Mutations in a nanobody designed against an FHA domain-containing protein

The target is an FHA domain-containing protein from a Gammaproteobacteria bacterium.

Target sequence: MPKLVLVFEDVAVKEYALARQELLIGRLPEAAISLDDATVSSRHAILESEVARDHSQTFYIRDLSSRNGTYMDGRRILRKPLHHGDEFRIGWSTFRFLASDGRVLQV

Starting nanobody, numbered sequentially along the chain: EVQLVESGGGLVQPGGSLRLSCAASGGTLSSDVVGWFRQAPGKEREFVAAINTSTGRTAYADSVKGRFTISADNSKNTAYLQMNSLKPEDTAVYYCAKKRSSRFADWGQGTLVTVSS

Structure prediction before any mutation:
Amino acid sequence: MPKLVLVFEDVAVKEYALARQELLIGRLPEAAISLDDATVSSRHAILESEVARDHSQTFYIRDLSSRNGTYMDGRRILRKPLHHGDEFRIGWSTFRFLASDGRVLQV
Amino acid sequence: EVQLVESGGGLVQPGGSLRLSCAASGGTLSSDVVGWFRQAPGKEREFVAAINTSTGRTAYADSVKGRFTISADNSKNTAYLQMNSLKPEDTAVYYCAKKRSSRFADWGQGTLVTVSS
């Protein structure tokens, strides 16, 4: 199962299972990922997935017109696909996307 | 391989304080990342705090921010968790852990903290 992890000094300190198609990230307490960070908008970004015609699933991080932005590689983004090991930053928090290794079918 | 031993747990009233220690042997905590985690009955282990022992940078779970302080004394090869304004929801077994490569891989056996009237 794919995961999103909160990263500190290149080590995962918290994991979030991506069992749903959409996870809200923001300062709202009811957000799927709630950040206690004044630089983060109430509804800041959303992690969402799309299923292609070949049944492959791609995850995206999409900024929800946040005040301070969502960043990848130091650049402000609007919507970007996430591949294994990709990182994005919201406020003072850095997240890393980990693709599921269980998609490899063994016979 | 680093061996980690937690101490300082116990029973405390709400609003009270405790200081946990994580003593290391068979290796050093200096120039590394040390973390505290906790596991309440029936719950998954959760992140509490972490420190880079060389830079002093810290991170905290939102639930403990402002109440808990992680620190390290490299001369004593020991990390600490100062817990203030304790609440019943802080009741858990507290584990210290040390980074190895890109994972927390060396773990202590835990110390029980009970916050109850």

All structures and effects on binding described here are computed, and none has been tested by experiment.

Next to the starting design, the alanine 59 to arginine variant is predicted to bind the target far better. In the binder's CDR2, Ala59 touches only target Phe8. Arg59 keeps that contact, reaches target Leu6, and hydrogen bonds to target Ser93 and the backbone of Trp92. Arginine probably suits this site because its long stem can lie against nonpolar residues while its tip donates hydrogen bonds beyond them. This variant becomes the baseline.

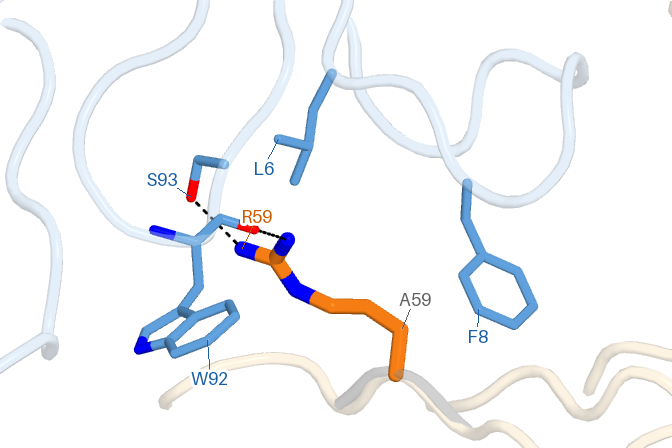
Alanine 59 to arginine, with the old side chain in gray, the new one in orange, and target Leu6, Phe8, Trp92 and Ser93 in blue. Only one of the repeated predictions is pictured each time, with dashes for its possible hydrogen bonds; the text goes by what most predictions agree on, which may be fewer bonds.

Once threonine 58 to asparagine and arginine 59 to tyrosine are introduced, the nanobody is predicted to bind more weakly. Binder position 58 only grazes target Phe8 in either form. Tyr59 lies against target Leu6, Phe8 and Val13 but lacks the hydrogen bonds to Trp92 and Ser93. The binder's framework residues Asp62 and Lys65 also lose their bonds to the backbone of target Asp36. Added packing seems a poor exchange for these polar contacts, and both mutations are dropped.

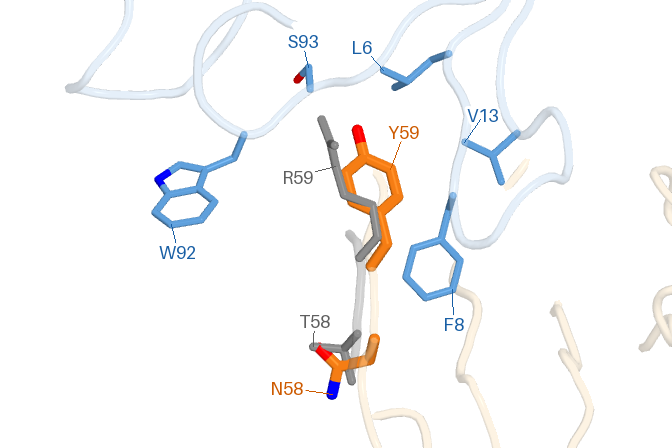
Arginine 59 to tyrosine and threonine 58 to asparagine, with target Leu6, Phe8, Val13, Trp92 and Ser93.

Mutating lysine 99 to tryptophan and serine 102 to phenylalanine leaves a much weaker predicted binder. In the baseline's CDR3, Lys99 bonds to the backbone of target Glu9 and rests on Val11, while binder Ser102 skims target Asp10 through Ala12. The variant cannot be placed reliably on the target, so its contacts are unknown. The two large rings may be hard for the loop to accommodate together.

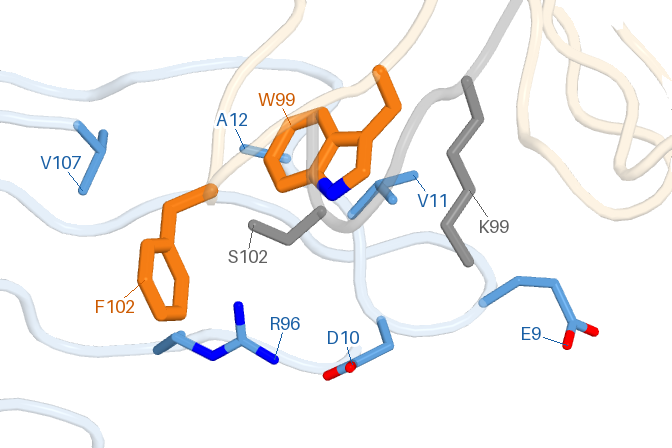
Lysine 99 to tryptophan and serine 102 to phenylalanine, with target Glu9, Asp10, Val11 and Ala12.

Compared with the baseline, the variant combining asparagine 52 to serine with arginine 59 to alanine is expected to bind worse. The shorter Ser52 in CDR2 still touches target Glu9 but no longer hydrogen bonds to it. Binder Ala59 retains only target Phe8, giving up Leu6, Trp92 and Ser93. Either loss could contribute.

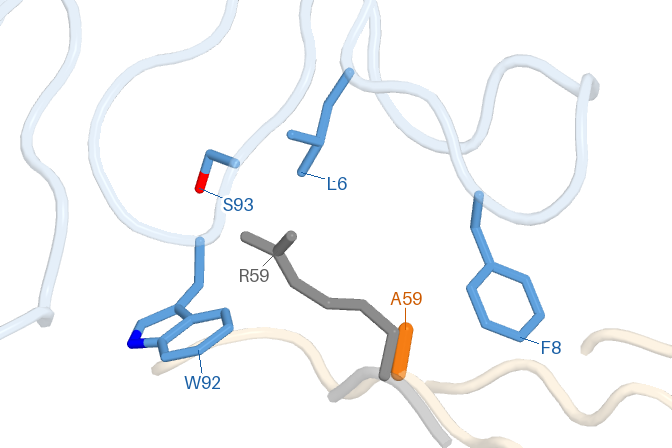
Arginine 59 to alanine, with target Leu6, Phe8, Trp92 and Ser93.

Once alanine 50 is changed to leucine, modeled binding becomes weaker. Ala50 in CDR2 sits against target Phe8, and leucine extends that contact to Val13. However, binder Lys99 loses its hydrogen bond to the backbone of target Glu9. The larger side chain may shift how the nanobody sits on this stretch of the target, and alanine is retained.

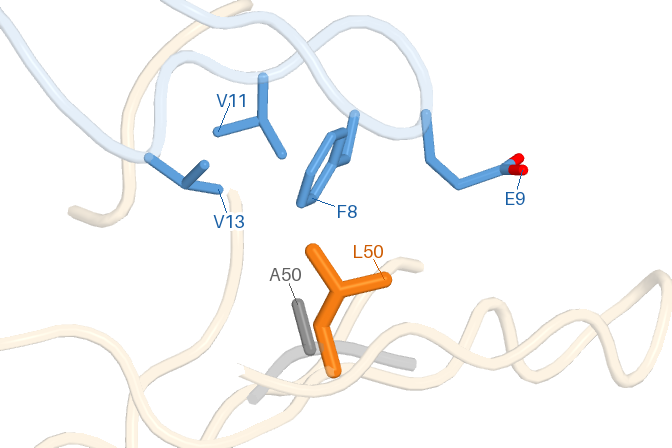
Alanine 50 to leucine, with target Phe8, Glu9, Val11 and Val13.

Valine 33 to glutamate leaves the nanobody a far weaker binder in the prediction. Val33 in CDR1 packs against target Phe8 and Glu9, whereas the variant has no dependable bound structure. A likely reason is that a carboxylate is poorly suited to a site between an aromatic ring and another negative charge.

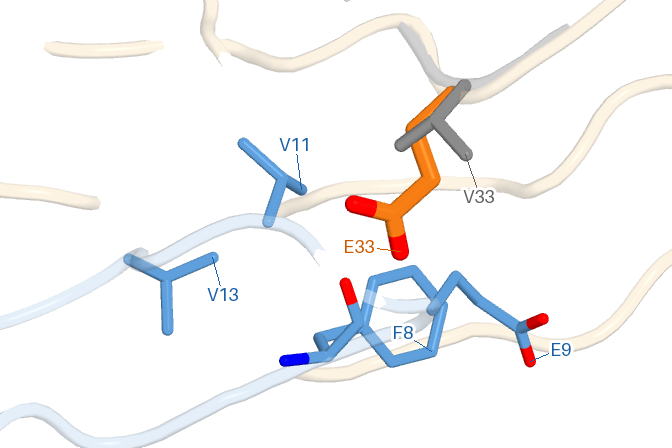
Valine 33 to glutamate, overlaid on the baseline pose, with target Phe8, Glu9, Val11 and Val13.

Next to the baseline, the isoleucine 51 to asparagine variant is predicted to bind about equally well. Both residues make only glancing contact with target Phe8, which suggests that this CDR2 side chain contributes little to the interface. The baseline keeps isoleucine.

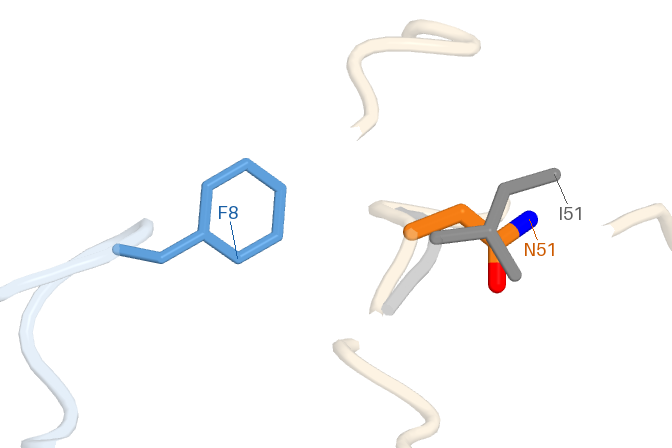
Isoleucine 51 to asparagine, with target Phe8.

With arginine 57 to tyrosine and threonine 58 to isoleucine in place, the nanobody is expected to bind much more weakly. Binder Arg57 lies against target Phe8 and forms a salt bridge with Glu9, while binder Thr58 is peripheral. Removing a positive charge beside the target's acidic loop is a plausible cause. The variant's placement is too uncertain to confirm this, and the effects of the two mutations cannot be separated.

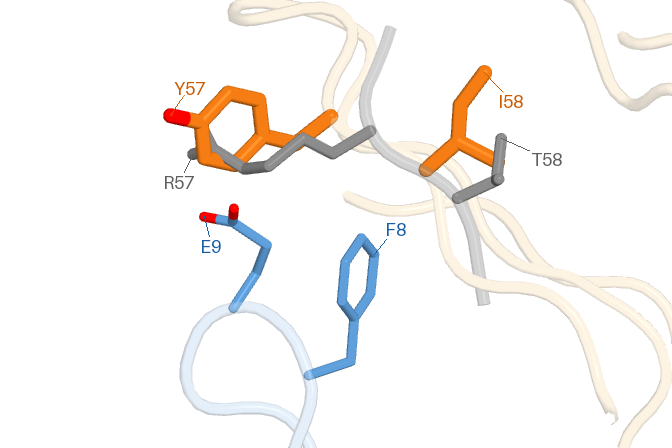
Arginine 57 to tyrosine and threonine 58 to isoleucine, with target Phe8 and Glu9.

Arginine 103 to methionine leaves predicted binding about as good as before. The binder's Arg103, in CDR3, only brushes target Val11, and methionine instead rests on target Val104 near the end of the chain. This new nonpolar contact brings no evident benefit, and the mutation is not carried forward.

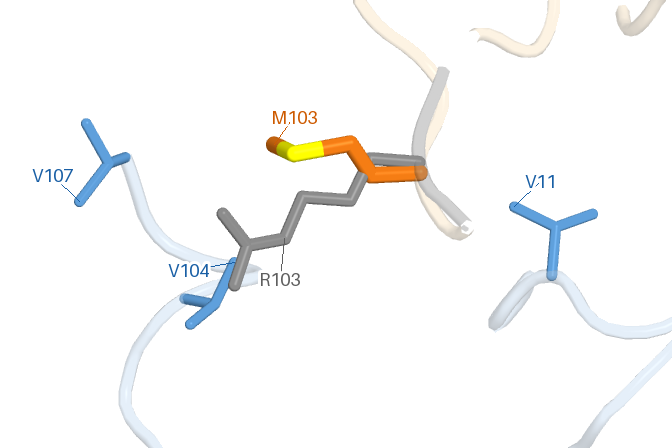
Arginine 103 to methionine, with target Val11, Val104 and Val107.

Relative to the baseline, the variant with valine 33 to glutamine and phenylalanine 104 to tryptophan is predicted to bind far worse. Binder Val33 packs against target Phe8 and Glu9, and Phe104 in CDR3 covers target Val11 and Val13. The variant yields no reliable complex. Added polarity at the first position or added bulk at the second could disturb this largely nonpolar fit.

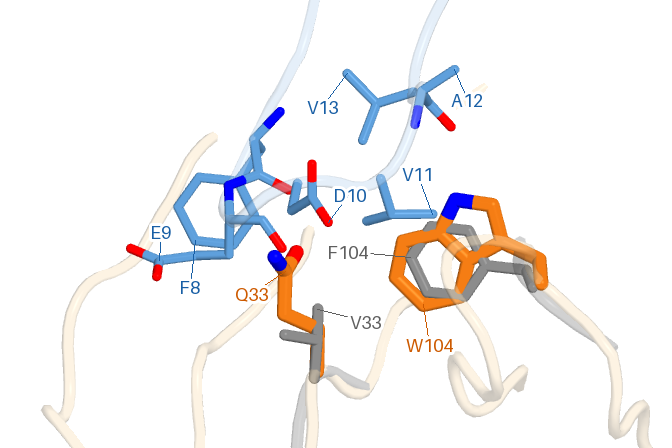
Phenylalanine 104 to tryptophan and valine 33 to glutamine, overlaid on the baseline pose, with target Phe8 through Val13.

Once asparagine 52 to glutamate and serine 102 to arginine are introduced, predicted binding becomes far weaker, and the bound structure is uncertain. Binder Asn52 hydrogen bonds to target Glu9, so glutamate could turn a favorable pairing into repulsion. Arginine also adds bulk and charge where binder Ser102 lightly meets target Asp10 through Ala12.

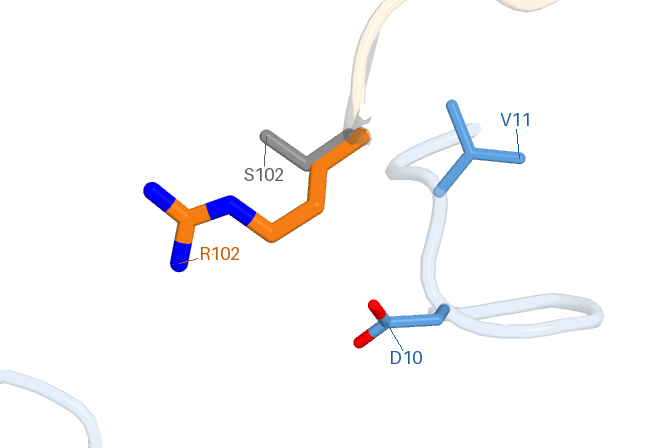
Serine 102 to arginine, overlaid on the baseline pose, with target Asp10 and Val11.

Mutating lysine 99 to serine and arginine 103 to tryptophan leaves a stronger predicted binder. Ser99 keeps contact with target Val11 but gives up the bond to Glu9, while Trp103 spreads over target Ala12, Leu98 and Arg103. Binder Ser102 gains hydrogen bonds to the backbones of target Asp10 and Ala12, and binder Val33 trades target Glu9 for Val11. CDR3 appears to settle more closely along the target strand, although neither mutation can be credited alone. Both enter the baseline.

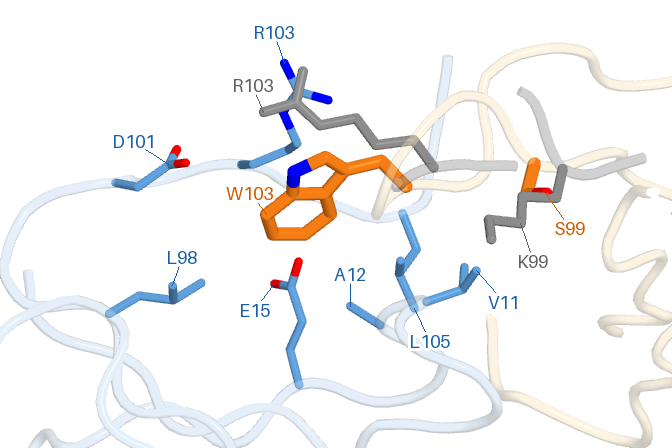
Arginine 103 to tryptophan and lysine 99 to serine, with target Val11, Ala12, Leu98 and Arg103.

Next to this baseline, the arginine 59 to alanine variant is predicted to bind worse. Contacts with target Leu6, Trp92 and Ser93 disappear, as does the bond from binder Lys65 to target Asp36. The reach and hydrogen bonding of arginine apparently still matter after the CDR3 changes, and it stays.

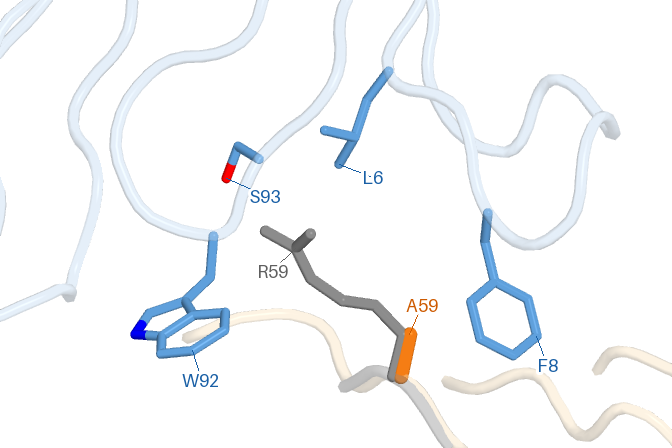
Arginine 59 to alanine, with target Leu6, Phe8, Trp92 and Ser93.

Once serine 102 is changed to methionine, modeled binding becomes tighter. The bond to target Asp10 is lost, but the backbone pairing with Ala12 persists, and methionine packs against target Arg96 and Leu98. Binder Trp103 also gains contact with target Asp101. A flexible nonpolar chain probably fits well against the leucine and the arginine's stem. The mutation joins the baseline.

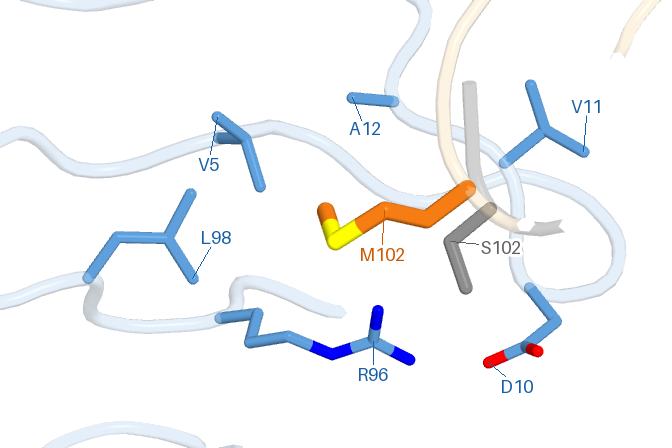
Serine 102 to methionine, with target Asp10, Ala12, Arg96 and Leu98.

Serine 101 to arginine leaves a weaker predicted binder. Either residue only skims target Asp10 and Val11, with arginine also brushing Gln106. Binder Trp103 loses contact with target Asp101, but the contacts otherwise offer little explanation.

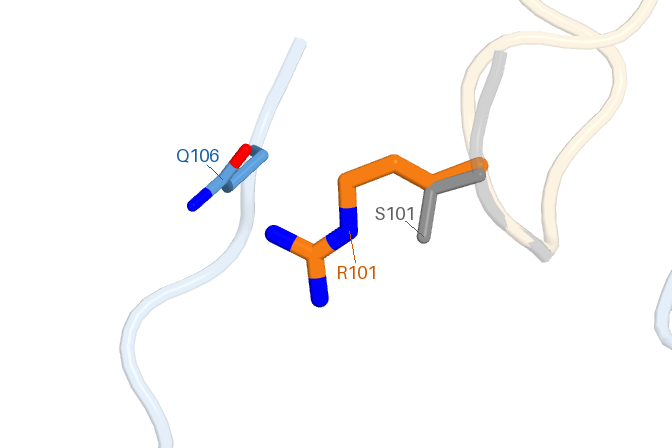
Serine 101 to arginine, with target Gln106.

Compared with the baseline, the methionine 102 to tryptophan variant is expected to bind worse. Tryptophan preserves the backbone bond with target Ala12 and the packing against Arg96 and Leu98, yet binder Trp103 again loses target Asp101. The rigid ring may crowd its neighbor, and methionine is retained.

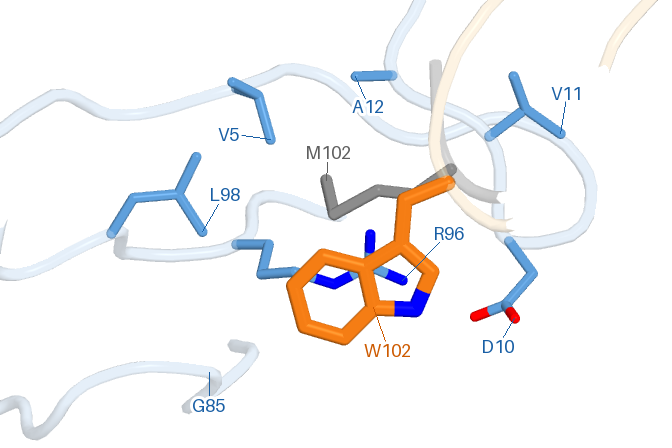
Methionine 102 to tryptophan, with target Ala12, Arg96 and Leu98.

With arginine 57 to lysine and serine 101 to aspartate in place, predicted binding is about unchanged. Lys57 still lies against target Phe8 and Glu9 but forms no salt bridge, and binder Asp101 stays peripheral. The bridge itself may be dispensable when a long, positive side chain remains. Neither mutation is kept.

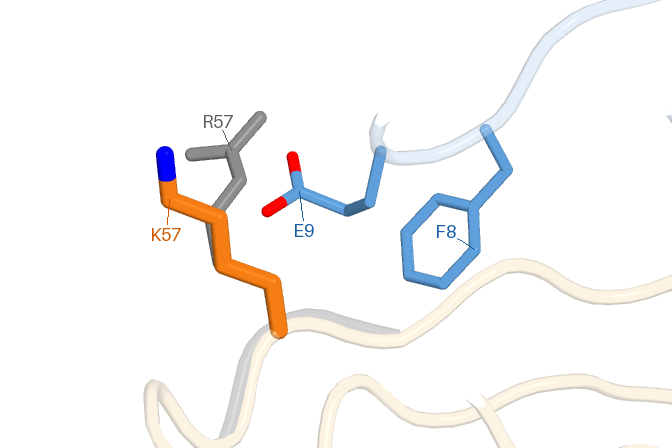
Arginine 57 to lysine, with target Phe8 and Glu9.

Mutating methionine 102 to glycine and tryptophan 103 to arginine leaves a far weaker predicted binder. Glycine keeps the backbone bond with target Ala12 but has no side chain to meet Arg96 and Leu98. Arginine touches target Val107 in place of the tryptophan's patch of Ala12, Glu15, Leu98, Asp101 and Arg103. Backbone pairing alone seems unable to make up for the lost packing.

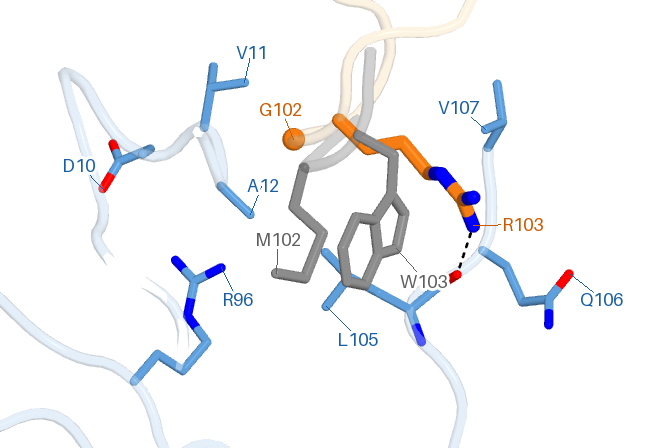
Tryptophan 103 to arginine and methionine 102 to glycine, with target Ala12, Arg96 and Val107.

Next to the baseline, the phenylalanine 104 to tyrosine variant is predicted to bind worse. Both rings cover target Val11 and Val13, so the contacts do not explain the difference. The added hydroxyl may lack a polar partner there.

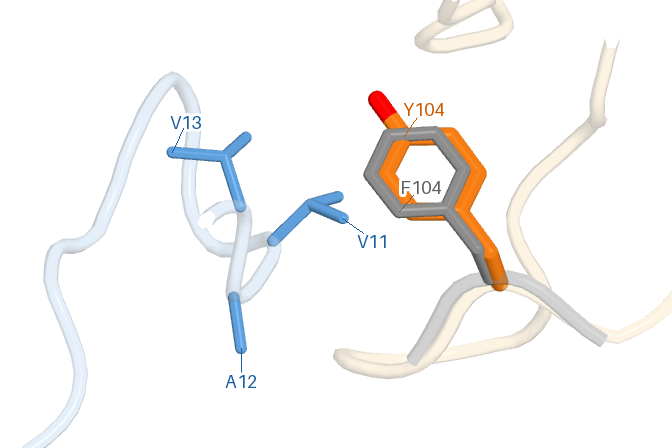
Phenylalanine 104 to tyrosine, with target Val11, Ala12 and Val13.

The best design carries alanine 59 to arginine, lysine 99 to serine, serine 102 to methionine and arginine 103 to tryptophan. Its interface is modeled with confidence, and it is predicted to bind far better than the starting nanobody.

Final sequence: EVQLVESGGGLVQPGGSLRLSCAASGGTLSSDVVGWFRQAPGKEREFVAAINTSTGRTRYADSVKGRFTISADNSKNTAYLQMNSLKPEDTAVYYCAKSRSMWFADWGQGTLVTVSS

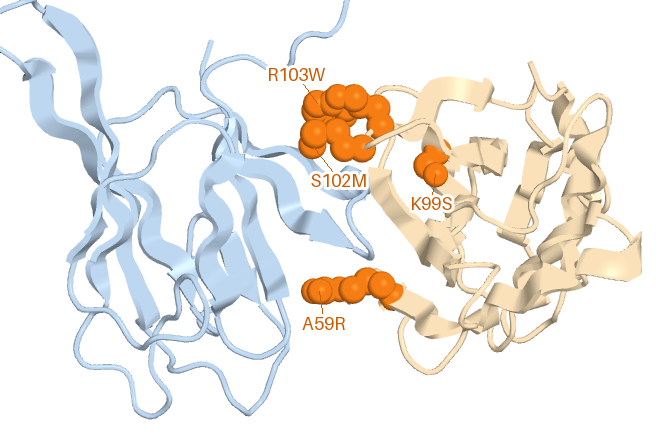
The final complex, with the target in pale blue, the binder in pale orange and the mutated side chains as orange spheres.

The predictions favor a binder that covers target Phe8, Val11 and Val13 with nonpolar side chains: small ones at binder positions 33 and 50, and phenylalanines at 47 and 104. Beside target Glu9, they favor a hydrogen bonding asparagine at binder position 52 and a long, positive residue at 57. Binder Arg59 links packing on target Leu6 and Phe8 with hydrogen bonds to Trp92 and Ser93, while the binder's Asp62 and Lys65 engage the backbone of target Asp36. In CDR3, the preferred combination is Ser99, a flexible nonpolar Met102 and a broad Trp103, which extends the interface toward target Arg96 and Leu98.

The predictions argue against a negative charge at binder position 33, and possibly at 52, as well as leucine at 50, arginine at 101, tryptophan at 102 and tyrosine at 104. They also disfavor shortening Arg59 or giving up the packing at 102 and 103 together.